# Mutating a minibinder against mouse CEACAM5

The target is an Ig-like V-type domain of the mouse cell adhesion molecule CEACAM5. Its site spans strands and loops with both hydrophobic and charged side chains.

Target sequence: GESVLLLVHNLPKNLQSLFWYKGVIAEEKSELIQHIIATSSSLPGPAHSGRETVYSNGSLLLQRVMQNDTGFYTLLTMSTDLKDEIAHVQLQ

Starting 88-residue binder: GIKVAEVYFEKPLGSITFPASEKSAEIEVEYDGIISTITLESDELRSFIKGNKYNKVSFLVEKDGRIFNVLFQYDKKNDTFVVRVFRL

This is the structural model for those sequences.
């Protein structure tokens, strides 16, 4: 149980929203949480555990990390100008 | 204390935009000195999007002993696929 911050650097501009996924591919069933830029609000996805918090810079806080939380996480941005970007990070 | 993992956005190995009316497109990407050609089939791309509400998805392609993460989206306004290929 400790907390881990997936700290995002250089979040792109002109975003509608961003998505965090468990695993290496951005697909709906693996979506943890969507963060909507305009309202600074978050929407849980199908894989949401209730332990996720997304900050305005895109960073993801995972509370009470357990063994099944290890592995890759994917961040996908949804831009207003079709310049979507992707990032991967491994949680050990 | 809170443990921190640093997250950096990735630069694509290559990108291509092509009309959804085309049957397919090819993109060449270089990874560690090896050039790989990835074929993007429009029908396959449509099937990936069908299960996702945002007209975008990523998937893995294995080619030449390497794994690529292919991010694509359908641009409804222009009826085009916008595709970016990343190393995994």
């Amino acid at each position: 149980g400790e907390s881990v911050l997936l700290l995002v650097h250089n979040l792109p501009k002109n975003l509608q929203s961003l998505f965090w996924y468990k695993g290496v591919i951005a697909e709906e069933k693996s979506e943890l949480i969507q963060h909507i830029i305009a309202t600074s609000s978050s929407l849980p996805g199908p894989a949401h555990s209730g332990r996720e918090t997304v900050y305005s810079n895109g960073s993801l806080l995972l509370q009470r990390v357990m063994q099944n939380d290890t592995g890759f996480y994917t961040l996908l941005t949804m831009s207003t100008d079709l310049k979507d970007e992707i990032a991967h990070v491994q949680l050990q | 204390g809170i443990k921190v993992a640093e997250v950096y956005f990735e630069k694509p190995l290559g990108s291509i935009t092509f009309p959804a009316s085309e049957k397919s497109a090819e993109i060449e990407v270089e990874y560690d000195g090896i050039i790989s050609t990835i074929t993007l089939e429009s029908d396959e791309l449509r099937s990936f999007i069908k299960g996702n509400k945002y007209n975008k998805v990523s998937f893995l392609v294995e080619k030449d002993g390497r794994i690529f993460n292919v991010l694509f989206q359908y641009d409804k306004k222009n009826d085009t696929f916008v595709v970016r290929v990343f190393r995994l």

All structures and binding effects here are computed, not measured. Each step mutates the best design so far, and only improvements carry forward.

## I34K

Binder I34, on strand 4, has no steady target contact. What does lysine do here?

Predicted affinity stays about level. Lysine also makes no lasting contact, which probably explains why.

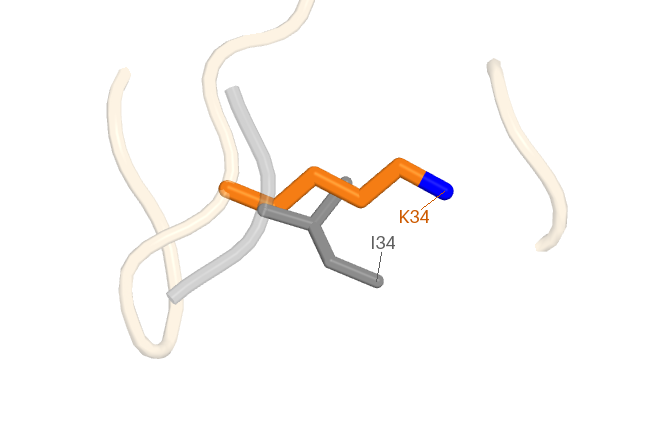
I34K, with the old side chain gray and the new orange; target residues, blue in other close-ups, are too distant to appear. Each close-up shows one of several predicted models, with close polar atoms joined by dashes; the discussion ignores those that don't recur across predictions.

## V7A/F9E

Binder V7, on strand 1, touches target W20 and V89, while loop residue F9 nestles among target P12, L75 and I86. How do alanine and glutamate fare?

Predicted affinity falls sharply, and the binder cannot be placed reliably. Lost hydrophobic packing and a buried charge are plausible causes.

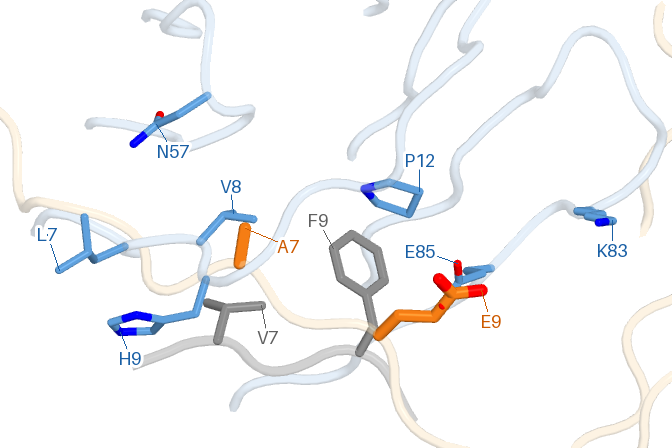
V7A/F9E overlaid on the earlier pose, near target V8, P12 and E85.

## V7Y

Binder V7 also pairs its backbone with target L7 and H9. What if it becomes tyrosine?

The modelled interaction gets much weaker. Tyrosine keeps the pairing and reaches target L75 and A87, but may be too bulky or polar for this pocket.

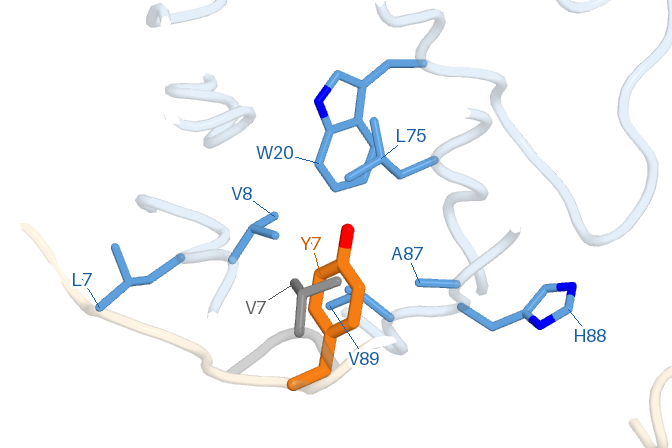
V7Y among target W20, L75, A87 and V89.

## E6P/Y54W

Binder E6, on strand 1, hydrogen-bonds to target H9, and loop residue Y54 contacts target F19, Q34 and M78. What do proline and tryptophan change?

Predicted affinity hardly moves. Proline loses the hydrogen bond and tryptophan keeps the same neighbours, suggesting tolerance or offsetting effects.

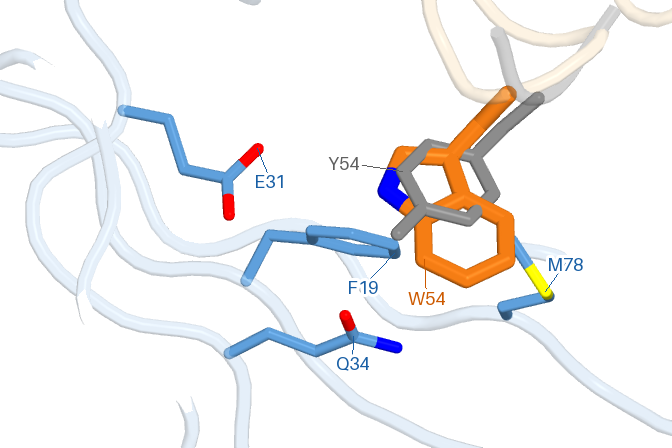
Y54W beside target F19, Q34 and M78.

## N69F/F86L

Binder N69, on strand 6, hydrogen-bonds to target V24 and H88, while F86, on strand 7, touches target I86. How do phenylalanine and leucine compare?

Predicted affinity decreases. Both pack against the target, but N69's hydrogen bonds vanish, as does binder S58's backbone pairing with target A26. Packing may not repay those losses.

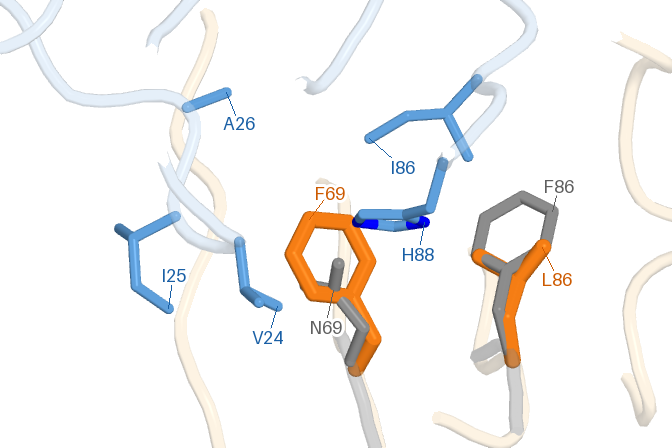
N69F/F86L near target V24, I86 and H88.

## F9L/K56I

Binder F9 occupies a largely hydrophobic pocket, and K56, on strand 5, lies against target L76 and M78. What happens with leucine and isoleucine?

Predicted affinity rises sharply, and both mutations are kept. L9 stays in the pocket, I56 touches target L76, and binder K11 and K53 gain salt bridges to target E85 and E31. Aliphatic side chains may fit better, though neither mutation is tested alone.

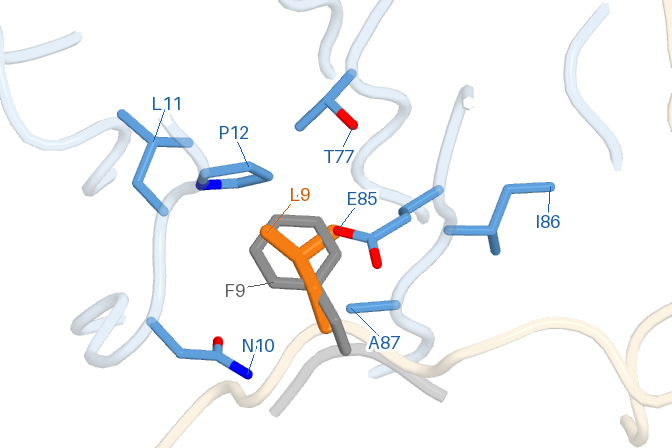
F9L among target P12, T77 and I86.

## Y8G/S58Y

Binder loop residue Y8 rests on target H9 and N10, while S58, on strand 5, hydrogen-bonds to target A26. What follows from glycine and tyrosine?

The design is far less likely to bind, by the model. Y58 reaches target V24 and H88 but loses the A26 bonds, and G8 makes little contact. Binder V7 also unpairs from target H9, suggesting disrupted backbone alignment.

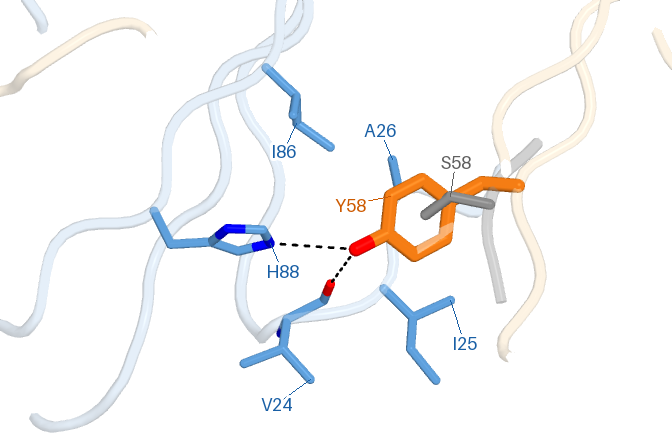
S58Y near target V24, A26 and H88.

## E10Y/V85I

Binder loop residue E10 pairs its backbone with target I86, while V85, on strand 7, has no steady contact. Do tyrosine and isoleucine matter?

Predicted affinity decreases greatly. Contacts at both positions are unchanged, offering no explanation, although binder N52 and K53 lose polar contacts elsewhere.

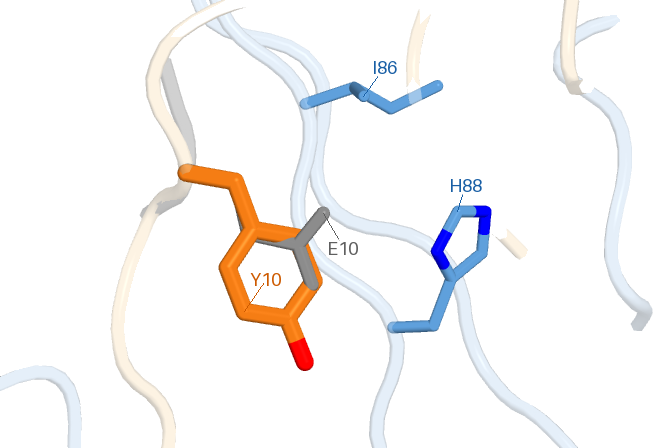
E10Y beside target I86 and H88.

## S58K/L88Y

Binder S58 bonds to target A26, and L88, on strand 7, touches target V24 and H88. What do lysine and tyrosine bring?

The modelled interaction gets far weaker. Both only graze the target, and the A26 bonds disappear. As with S58Y, a larger side chain may prevent close backbone approach.

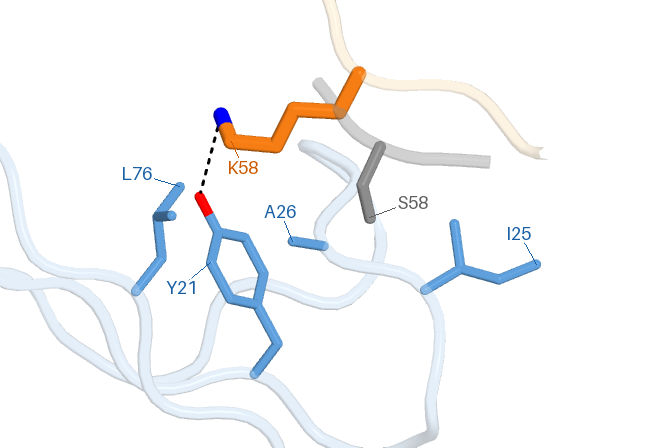
S58K near target I25, A26 and L76.

## E6H/F86W

Binder E6 bonds to target H9, and F86 lies against target E85 and I86. How do histidine and tryptophan perform?

Predicted affinity falls. Those partners remain, but binder L9 and E10 lose contact with target I86, perhaps because the larger ring shifts nearby packing.

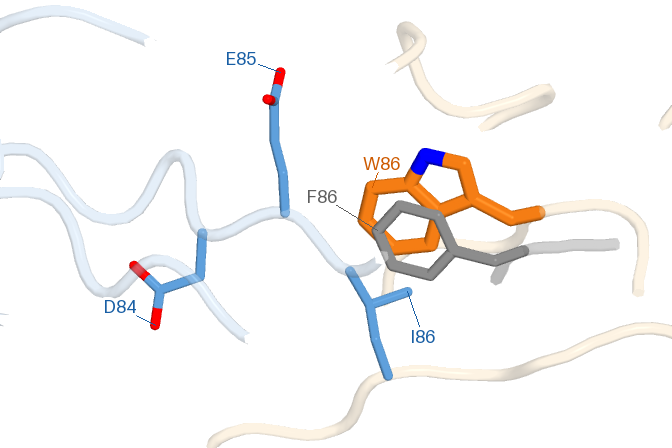
F86W beside target D84, E85 and I86.

## N52Q

Binder loop residue N52 hydrogen-bonds to the backbone of target E28. What does a longer amide do?

Predicted affinity increases, so N52Q is kept. Glutamine makes the same bond, possibly with better geometry, but the contacts alone do not explain the gain.

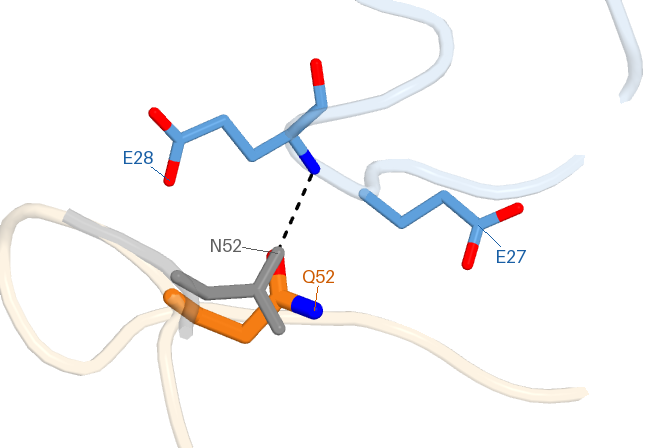
N52Q beside target E27 and E28.

## V4E

Binder V4, on strand 1, touches target L7. What is the effect of glutamate?

The design is about as likely to bind, by the model. Glutamate leans on target L5 instead, perhaps leaving its charge in solvent.

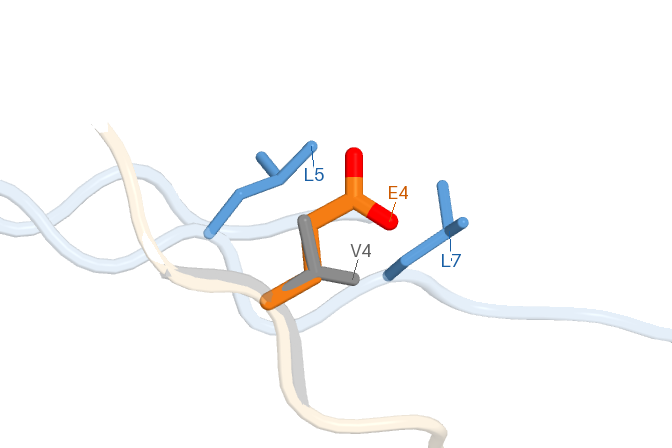
V4E near target L5 and L7.

## K3R/V57L

Binder K3, on strand 1, touches target E2 and pairs with target S3 and L5. Binder V57, on strand 5, touches target E27. What about arginine and leucine?

Predicted affinity falls steeply, despite a salt bridge from R3 to target E2. L57 leaves target E27, and binder K53 loses its bonds to target E31 and Q34, which may outweigh the new bridge.

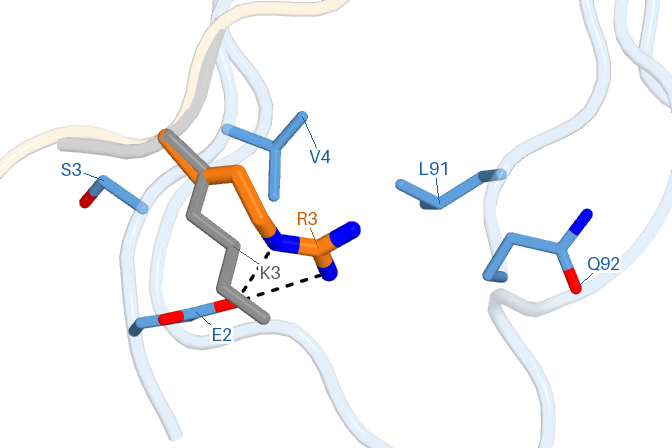
K3R near target E2, S3 and V4.

## A5E/Q73R

Binder A5, on strand 1, pairs with target L5 and L7, while Q73, on strand 6, skims target L82 and D84. How do glutamate and arginine fare?

The modelled interaction gets stronger, and both carry forward. E5 adds packing against target L6. R73 forms a salt bridge with target D84 and bonds to the backbone of target S79. Charge complementarity plausibly helps, though either mutation could be responsible.

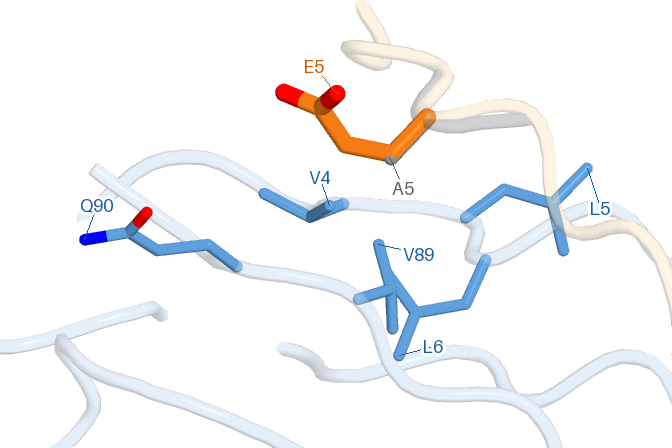
A5E beside target L5, L6 and V89.

## D75I/R84W

Binder D75, on strand 6, touches target L82, and R84, on strand 7, contacts target K83 and D84. What if both become hydrophobic?

Predicted affinity is essentially unchanged. I75 scarcely reaches target L82 while W84 packs against it, possibly an even trade.

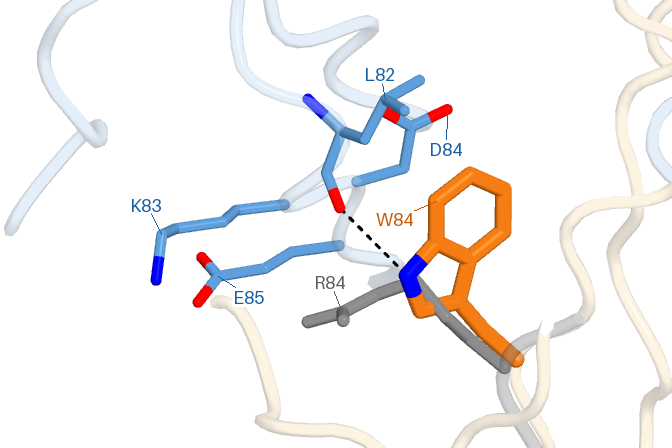
R84W near target L82, K83 and D84.

## I56E/L60M

On binder strand 5, I56 touches target L76, M78 and D84, and L60 touches target V24 and I25. What do glutamate and methionine do?

The design is less likely to bind, by the model. Both keep their neighbours, but E56 puts negative charge near target D84, making repulsion a likely contributor.

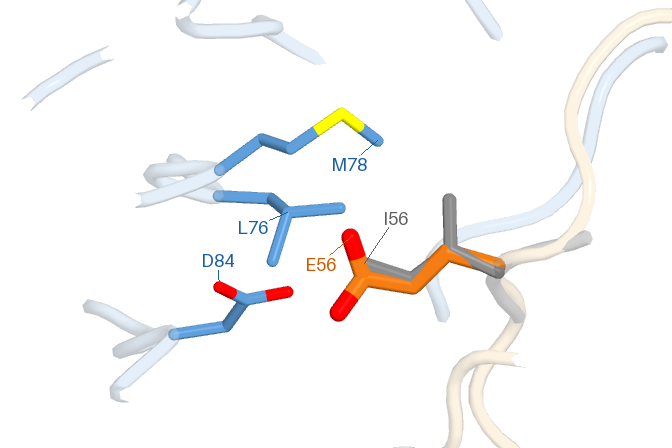
I56E among target L76, M78 and D84.

## E5Y/K53N

Binder E5 touches target L6, and loop residue K53 bonds to target E28, E31 and Q34. How do tyrosine and asparagine compare?

The modelled interaction holds about steady. Y5 adds packing with target V4, V89 and L91, while N53 retains only target E28, so gains and losses may cancel.

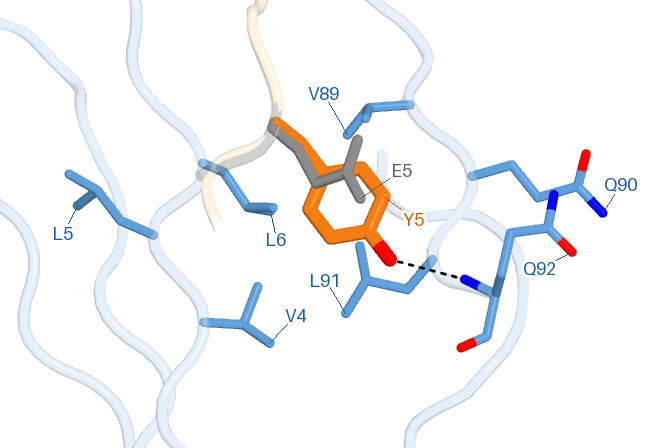
E5Y among target V4, L6, V89 and L91.

## Y8N

Binder Y8 rests against target H9. What happens with asparagine?

Predicted affinity barely changes. Asparagine only brushes the target, suggesting that the ring is dispensable.

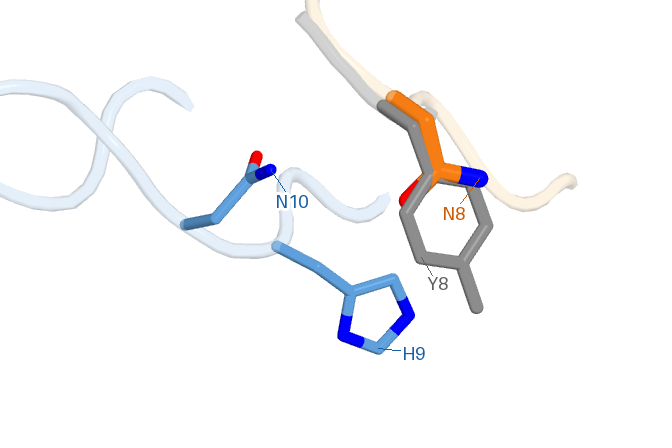
Y8N beside target H9 and N10.

## A5E/F9L/N52Q/K56I/Q73R

The best design overall carries these mutations, with much higher predicted affinity than the start and a confidently modelled interface.

Final sequence: GIKVEEVYLEKPLGSITFPASEKSAEIEVEYDGIISTITLESDELRSFIKGQKYNIVSFLVEKDGRIFNVLFRYDKKNDTFVVRVFRL

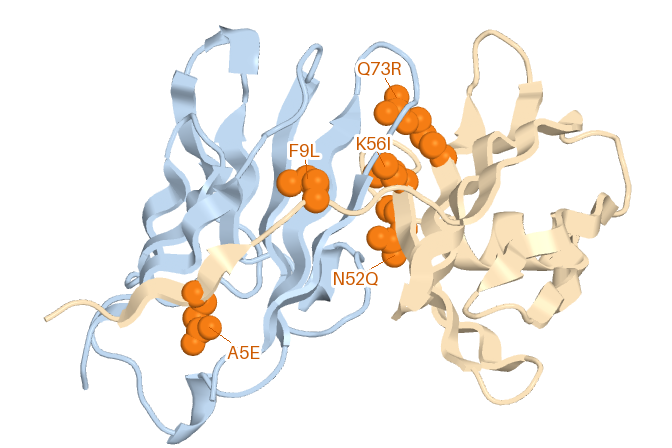
The final complex, with the target pale blue, the binder pale orange and side chains that differ from the start as orange spheres.

## What this target wants

The predictions favor a binder whose positions 3, 5 and 7 pair with the target backbone from S3 to H9, with compact valine at 7 and hydrophobic leucine at 9. On strand 5, they favor a nonpolar residue at 56 and small serine at 58, close to target A26. Around this core, the preferred binder has glutamine at 52, hydrogen-bonding asparagine at 69 and arginine at 73, facing target D84.

The predictions argue against tyrosine at binder position 7. With less certainty, because the mutations come in pairs, they also disfavor negative charge at 9 or 56 and bulk at 58. Added contacts alone do not ensure higher predicted affinity, especially when existing backbone hydrogen bonds are lost.